# Fitting two helices to a loop-rich site on Q8LAR0

This site on the protein with UniProt accession Q8LAR0 poses a mixed chemical problem. A binder must cover aromatic and other nonpolar side chains while accommodating the charged residues and exposed loop backbone around them. The structures and binding effects here are model predictions, and experiments might show something different.

Target sequence: FNDGLLPNGDFELGPRHSDMKGTQVINITAIPNWELSGFVEYIPSGHKQGDMILVVPKGAFAVRLGNEASIKQKISVKKGSYYSITFSAARTCAQDERLNVSVAPHHAVMPIQTVYSSSGWDLYSWAFKAQSDYADIVIHNPGVEEDPACGPLIDGVAMRALFPPRPTNKNILKNGGFEEGPWVLPNISSGVLIPPNSIDDHSPLPGWMVESLKAVKYIDSDHFSVPQGRRAVELVAGKESAVAQVVRTIPGKTYVLSFSVGDASNACAGSMIVEAFAGKDTIKVPYESKGKGGFKRSSLRFVAVSSRTRVMFYSTFYAMRNDDFSSLCGPVIDDVKLLSARRP

Starting minibinder, 92 residues: SKVTIRIEITVPDPETAEKLAEELKEFIEWLAELLGLEVEIEVEVRGDTVIVTIKIKGDPEEVEYLVKLLEMWLEELAKKLGGRVEVEVERE

Predicted structure:
């Protein structure tokens, strides 16, 4: 498998006329590369359904998953390797729309919300470890509504092989720069939601677990201000936002945790505080954001009390962006290093 | 409202052009049916080039929507096929 869109992952190859009734797809193989079930629609961008206009984020077409609908594609993968799945989704009618993303036996239920982007479309990500040479990727709407067409729109289904970085001789923390993460779709500048980890250590952000109740956002330097490199994490989960990693330490040895705290240049202004933890040791890092980019460096010196130390970054900052008043935003962390120190 | 669209799509090989020609006609017919529009579609394949002429008649708002949708879609489709597209639109 080559990283990027799945075969026909943007749905620009559509069904034959004979397989359609209006926008409803009535043949389970009518959309090339996909196997369908339940109530599935093939939606042209700008299509009117009653008073609703359905606009897609990329290209001309998307798929709407109505009652109990699913789309499935079998993809060749390397057994034992890790992969991330990224897709765009938007809700169309019900307040509590959700999608179940699975590669058996693992799955995640993702609530489709409108608080992360003013367009109503967000990029969602999930990860799995390949159990065989093939993966059956399923995106399913488990909902049942009186209107059988009611359900989320999906577009831009992509996959990326994940190669978790190893600790270096100096930095014992993995993926501290966040340079390894999910596929970022070209020409879509909303960042990628990293959901809370609910089953095993399958994270689309290798080395890191999202320990907040809601997602955090993976951002790129082409569309956002990042402190270092090409990637960073924005702690956007609303009331509480947290990412963590457990690292190997030597009890009694002194370490220095260093990191950057900043803003994404996305009009997220305010008095931010990021709390960093190493085991029970903590530091609170205030950052006065103007929403125009920038960062400051901070560090936490500690003595390990265990052979395993949990490193965590935590924010309770809750704000909407000042330029749209509808998108959640938060502080950015990046360039995280954990180095051993010499004895005083 | 009456609009004529002429589309030239060049693809890497004649076999791809022949398959595309058949699929384009059916797909445009589906869109026209969905929108309640009358269409007359003529498709010609010249080597690696598909030439589609579409005469569209119906409600002006829906005709303009179909024109814009086709322009957007065919640009994306040509990129996927490793080809290029030229679209000419004549409004009456």
């Amino acid at each position: 498998f080559n990283d990027g869109l799945l075969p026909n992952g943007d749905f620009e190859l559509g069904p034959r006329h004979s397989d359609m009734k209006g926008t409803q797809v009535i043949n389970i193989t009518a959309i090339p590369n996909w196997e369908l079930s339940g109530f599935v629609e093939y939606i042209p961008s700008g299509h009117k359904q009653g008073d609703m206009i359905l606009v897609v984020p990329k290209g001309a077409f998307a798929v709407r998953l109505g009652n109990e609908a699913s789309i499935k594609q079998k993809i060749s993968v390397k057994k034992g390797s890790y992969y991330s799945i990224t897709f765009s989704a938007a809700r169309t009618c019900a307040q509590d729309e959700r999608l179940n993303v699975s590669v058996a036996p693992h799955h995640a239920v993702m609530p489709i919300q409108t608080v992360y982007s003013s367009s109503g479309w967000d990029l969602y990500s999930w990860a799995f470890k390949a159990q065989s040479d093939y993966a059956d990727i399923v995106i399913h709407n488990p909902g049942v509504e009186e209107d059988p067409a009611c359900g989320p729109l999906i577009d831009g289904v992509a996959m990326r092989a994940l190669f978790p970085p190893r600790p270096t001789n100096k930095n014992i923390l993995k993926n501290g720069g966040f340079e390894e993460g999910p596929w970022v779709l070209p020409n879509i500048s909303s960042g990628v939601l990293i959901p809370p980890n609910s089953i095993d250590d399958h994270s689309p952000l290798p080395g890191w677990m999202v320990e907040s109740l809601k997602a955090v956002k993976y951002i790129d330097s082409d569309h956002f201000s990042v402190p270092q490199g090409r990637r960073a994490v924005e702690l956007v989960a609303g009331k509480e936002s947290a990412v963590a990693q457990v690292v190997r330490t030597i009890p009694g040895k002194t370490y220095v945790l260093s990191f950057s705290v900043g803003d994404a240049s996305n009009a997220c202004a305010g008095s931010m505080i990021v709390e960093a933890f190493a085991g029970k040791d903590t530091i609170k890092v205030p950052y006065e954001s103007k929403g125009k980019g920038g960062f400051k460096r901070s560090s936490l010196r500690f003595v390990a009390v265990s052979s395993r130390t949990r490193v965590m970054f935590y924010s309770t900052f809750y704000a909407m962006r000042n330029d749209d008043f509808s998108s959640l935003c938060g502080p950015v962390i990046d360039d995280v290093k954990l180095l051993s120190a010499r004895r005083p | 409202s009456k609009v004529t669209i002429r589309i030239e799509i060049t693809v890497p090989d004649p076999e791809t052009a022949e398959k595309l020609a058949e699929e384009l006609k059916e797909f445009i017919e589906w869109l026209a049916e969905l929108l309640g529009l009358e269409v007359e579609i003529e498709v010609e394949v010249r080597g690696d080039t598909v030439i589609v002429t579409i005469k569209i008649k119906g409600d002006p708002e829906e005709v303009e929507y179909l024109v814009k949708l086709l322009e957007m879609w065919l640009e994306e489709l040509a990129k996927k096929l490793g080809g290029r597209v030229e679209v000419e639109v004549e409004r009456e």

The binder presents two helices to the target. Each round edits the incumbent, the best design so far, and is judged against it.

## Round 1: L20I/L34M

Does predicted binding rise after L20I/L34M? No, it falls sharply.

In the binder's first helix, Leu20 makes no lasting target contact, while Leu34 rests against target Gly22, Thr23, Pro44 and His47. The edited binder cannot be placed reliably, so its contacts are unknown. Flexible methionine may fit less well than leucine, but neither edit is tested alone, and both are dropped.

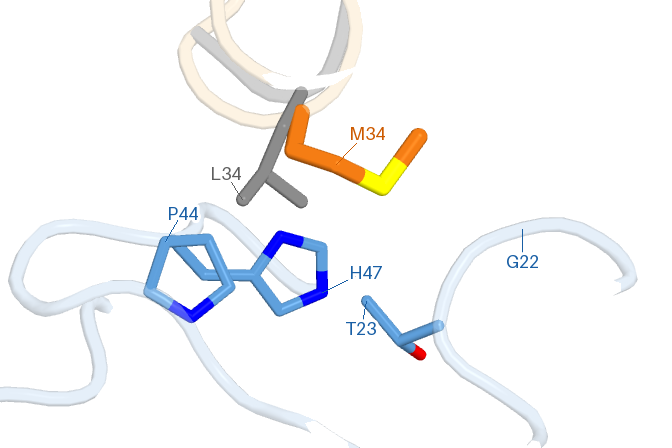
L34M near target Gly22, Thr23, Pro44 and His47, with the old binder overlaid on the new pose, the old side chain gray, the new one orange and target residues blue. These views use one predicted model apiece and draw its polar contacts as dashes; a bond that most other predictions lack is treated as absent in the text.

## Round 2: L20I/E61D

Does modelled binding survive L20I/E61D intact? Yes, it is essentially unchanged.

Neither position 20 nor position 61, in the binder's second helix, holds the target before or after, which may explain why these conservative edits are tolerated. Binder Phe27 loses its contact with target Gly14 at no evident cost. The incumbent stays.

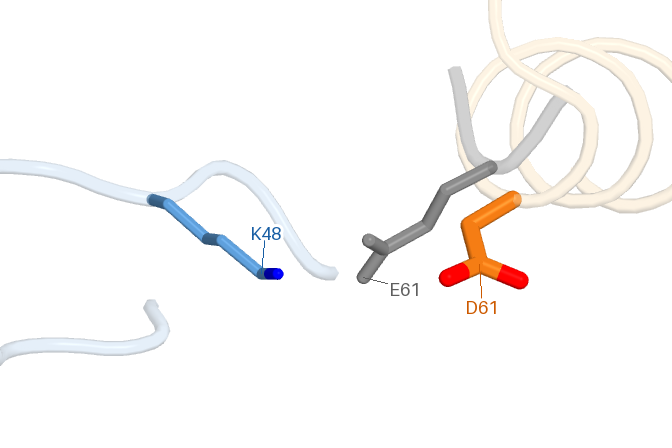
E61D, shown with target Lys48.

## Round 3: L20I/M72W

Would L20I/M72W tighten or loosen the predicted grip on the target? Loosen it considerably.

Ile20 again stays off the target. In the binder's second helix, Trp72 lies against target Gly59 and Ala60 just as Met72 does, so the contacts do not explain the loss. Since L20I is tolerated in round 2, a reasonable inference is that tryptophan is too bulky this close to the target's backbone. Neither edit is kept.

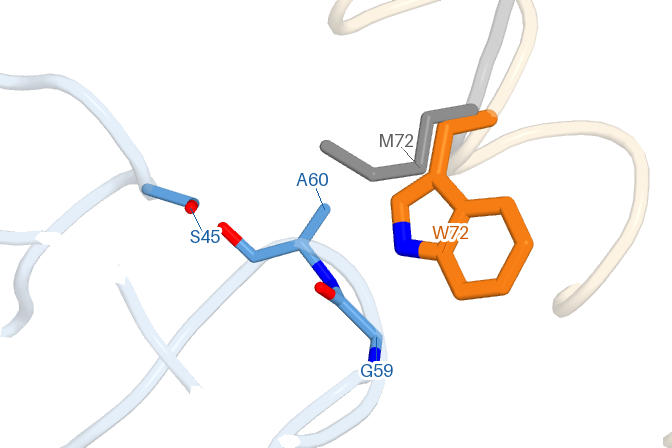
M72W with target Ser45, Gly59 and Ala60.

## Round 4: L20W

Is binding expected to rise after L20W? Yes, slightly.

Binder Trp20 reaches target Leu13, which Leu20 does not, while binder Phe27 loses target Gly14. The larger ring plausibly buries some extra nonpolar surface. L20W joins the incumbent.

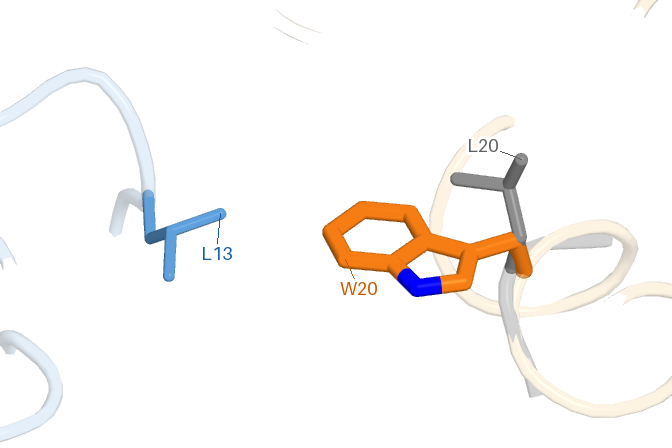
L20W beside target Leu13.

## Round 5: W20I/E62F

Does computed binding come through W20I/E62F intact? No, it weakens greatly.

Ile20 gives up target Leu13, and position 62, in the binder's second helix, has no lasting partner as either glutamate or phenylalanine. Binder Tyr65 also loses its hydrogen bond to the backbone of target His47. Either edit could contribute, and neither is retained.

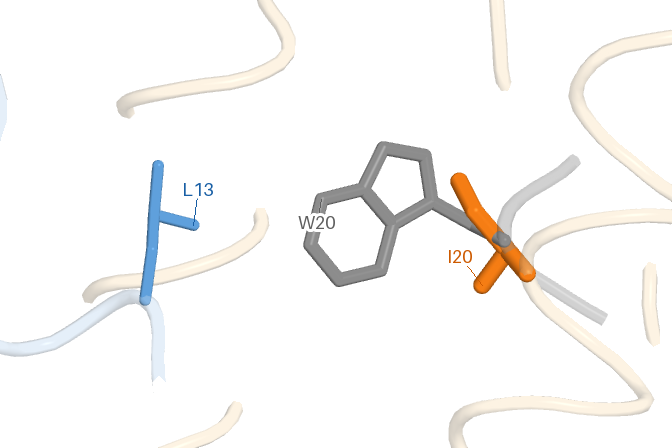
W20I with target Leu13.

## Round 6: W20I/K79E

Would W20I/K79E tighten or loosen the modelled hold? Loosen it.

The contact between binder position 20 and target Leu13 disappears again. K79E reverses a charge in the second helix, though neither side chain steadily touches the target. Longer-range electrostatics could matter, but cannot be separated from the loss of tryptophan. The incumbent stands.

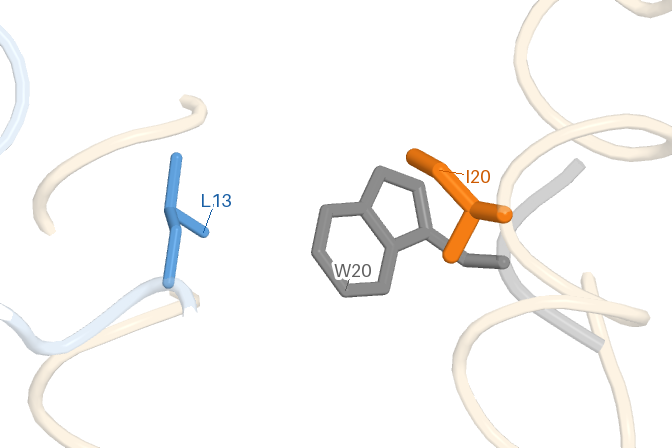
The W20I edit near target Leu13.

## Round 7: W20I/E26Q

Does predicted binding increase with W20I/E26Q? No, it drops steeply.

Binder Glu26, in the first helix, forms a salt bridge with target Arg16 in the starting design but only grazes Arg16 and His17 in the incumbent. Gln26 brushes both, plus target Ser18. Ile20 lacks the Leu13 contact, and binder Met72, Trp73 and Lys80 lose their packing against target Gly59, Ala60 and Glu12, respectively. Removing a negative charge near arginine may help unsettle the interface, although the edits are not separated. Both are discarded.

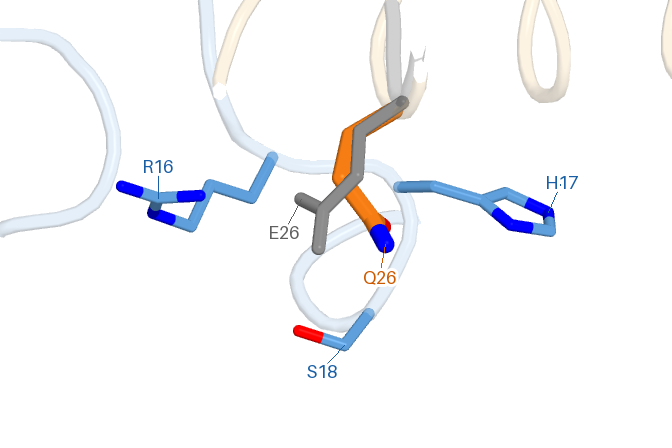
E26Q with target Arg16, His17 and Ser18.

## Round 8: W20I/L34Y

Is binding predicted to survive W20I/L34Y intact? No, it becomes much weaker.

Binder Tyr34 keeps target Thr23, Pro44 and His47, loses Gly22 and hydrogen-bonds to Gln49. Binder Leu35, Glu62 and Tyr65 gain contacts with target His47, though Tyr65 loses its hydrogen bond there. Meanwhile, Ile20 gives up target Leu13, and binder Trp30 comes away from target Pro44 and Phe61. The larger tyrosine may displace central packing that the new contacts cannot replace. The incumbent is unchanged.

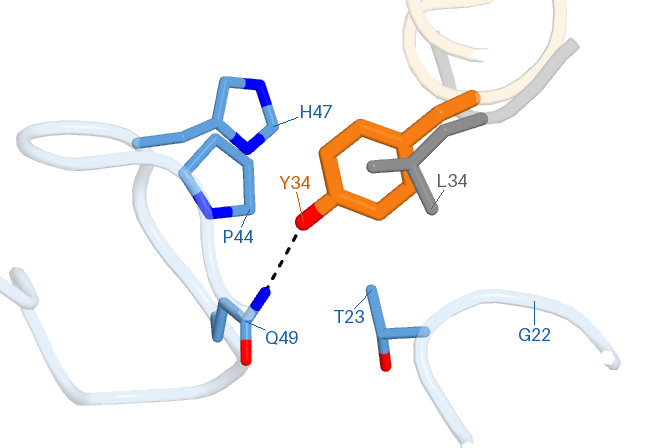
L34Y among target Gly22, Thr23, Pro44, His47 and Gln49.

## Round 9: I9F/E26D/L77M/G83A

Would I9F/E26D/L77M/G83A tighten or loosen the computed grip? Tighten it substantially.

Binder Asp26 keeps the negative charge on a shorter side chain, settling against target His17 and hydrogen-bonding to its backbone. In the second helix, Met77 lies against target Glu12 and Leu13, whereas Leu77 only skims Leu13. Binder positions 9, in the first strand, and 83, in a loop, remain off the interface, and Trp20 loses target Leu13.

Better-matched side-chain lengths may explain the gain, but effects on the binder's fold are also possible, so no single edit earns the credit. All four carry forward.

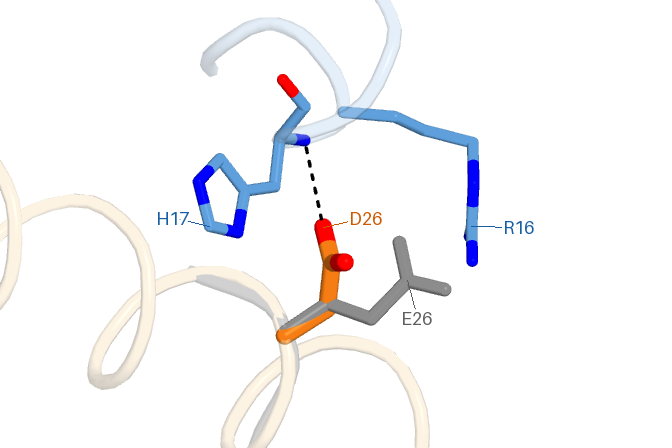
E26D beside target Arg16 and His17.

## Round 10: F27L

Does modelled binding rise after F27L? No, it stays about level.

In the binder's first helix, Phe27 touches target Tyr42 and Phe61, while Leu27 keeps only Phe61. Binder Leu31 loses target Phe61, and Met77 loses target Glu12. In return, Trp20 regains target Leu13 and Asp26 forms a salt bridge with target Arg16. These shifts appear to cancel, and the edit is not adopted.

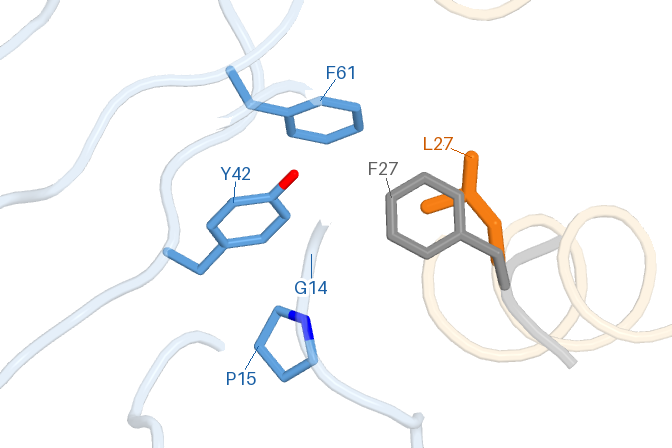
F27L with target Gly14, Pro15, Tyr42 and Phe61.

## Round 11: W20I

Does predicted binding withstand W20I alone? No, it weakens.

Neither Trp20 in this incumbent nor Ile20 steadily touches the target, so direct contact offers no explanation. Binder Met77 loses target Glu12, and binder Glu76 trades target Gly59 for Glu12. Tryptophan may help position neighboring side chains, and it stays.

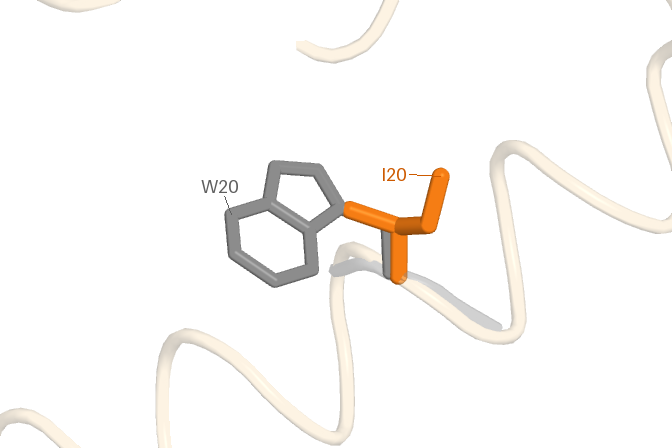
W20I, with no target residue near enough to be drawn.

## Round 12: E23Y/F27L/M72L

Would E23Y/F27L/M72L be expected to tighten or loosen the grip? Tighten it a little.

Where Glu23 in the binder's first helix has no lasting partner, Tyr23 meets target Leu13 and hydrogen-bonds to the backbone of Gly14. Leu27 again keeps target Phe61 but not Tyr42, and Leu72 preserves methionine's contacts with target Gly59 and Ala60. The surrounding shifts resemble those of round 10, and binder Trp30 adds target Thr23.

Tyrosine's ring and hydroxyl suit a spot offering both nonpolar surface and backbone, though its contribution is not isolated. All three edits enter the incumbent.

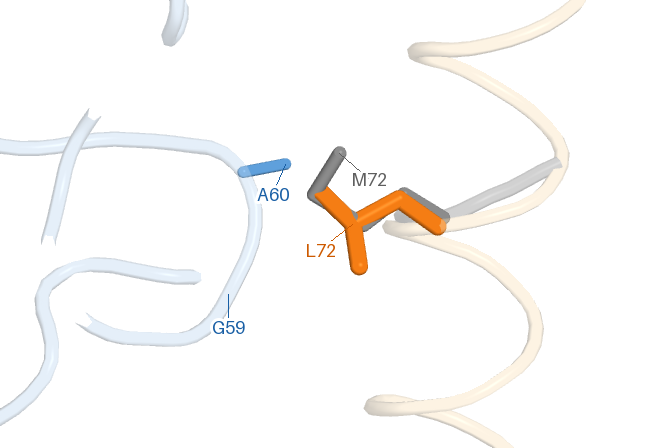
M72L beside target Gly59 and Ala60.

## Round 13: K80R

Does computed binding go up after K80R? No, it is roughly flat.

In the binder's second helix, Arg80 preserves lysine's salt bridge with target Asp10 but not its packing against Glu12. Binder Met77 gains packing on Glu12 as Trp73 loses it, and Tyr23 exchanges target Leu13 for Arg16. Either positive side chain seems adequate, and Lys80 remains.

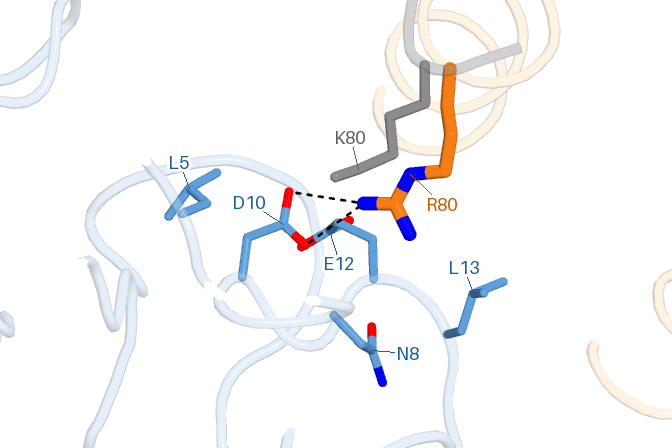
K80R with target Leu5, Asn8, Asp10, Glu12 and Leu13.

## Round 14: W30L/L34H

Does modelled binding remain intact after W30L/L34H? No, it declines.

In the binder's first helix, Trp30 spans target His17, Met20, Thr23, Tyr42, Pro44 and Phe61 and hydrogen-bonds to the backbone of Gly22. Leu30 reaches only His17 and Met20. Binder His34 hydrogen-bonds to the Gly22 backbone but gives up target Thr23, Pro44 and His47. Despite some gains elsewhere, binder Leu31 and Leu69 also leave Pro44. Uncovering this nonpolar patch probably accounts for the loss, and both edits are rejected.

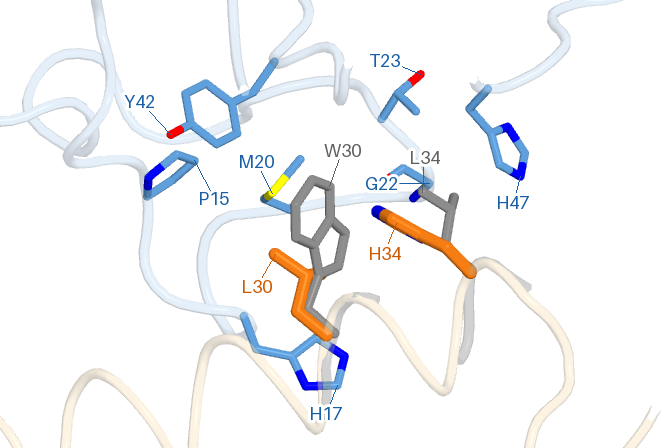
W30L/L34H with target Pro15, His17, Met20, Gly22, Thr23, Tyr42 and His47.

## What the target asks of a binder

The best design is the incumbent from round 12, carrying I9F/L20W/E23Y/E26D/F27L/M72L/L77M/G83A. It is predicted to bind far better than the starting design.

Final sequence: SKVTIRIEFTVPDPETAEKWAEYLKDLIEWLAELLGLEVEIEVEVRGDTVIVTIKIKGDPEEVEYLVKLLELWLEEMAKKLGARVEVEVERE

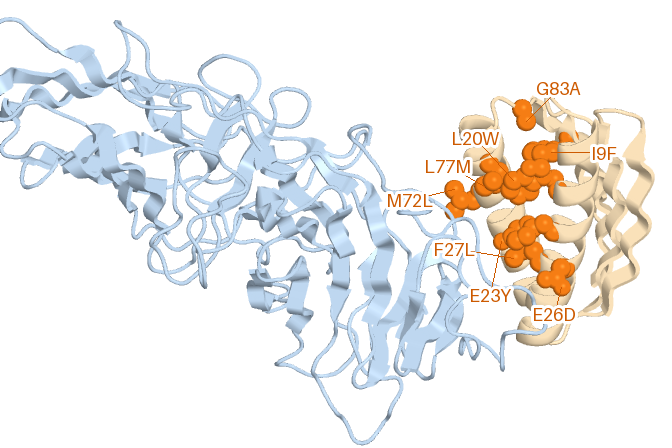
The whole final complex, with the target pale blue, the binder pale orange and side chains that differ from the start as orange spheres.

The predictions favor a nonpolar center, with binder Leu27, Trp30, Leu31, Leu34, Leu69 and Trp73 covering the area around target Tyr42, Pro44 and Phe61. Position 27 accepts phenylalanine as well as leucine. Aromatic side chains that also hydrogen-bond to target backbone recur at binder positions 23, 30, 65 and 73, although the last two are never varied.

Around that center, the favored binder has a short acid at 26 for target Arg16 and His17, and a positive charge at 80 for target Asp10. Its Trp20, Tyr23 and Met77 gather around target Leu13, while a medium-sized nonpolar residue at 72 lies over target Gly59 and Ala60.

The predictions argue against replacing binder Trp20 with isoleucine. With less certainty, because these edits come paired with others, they also discourage tryptophan at 72, glutamine at 26, leucine at 30, phenylalanine at 62, and methionine, tyrosine or histidine at 34. Above all, they favor adding contacts at the rim while keeping the central packing in place.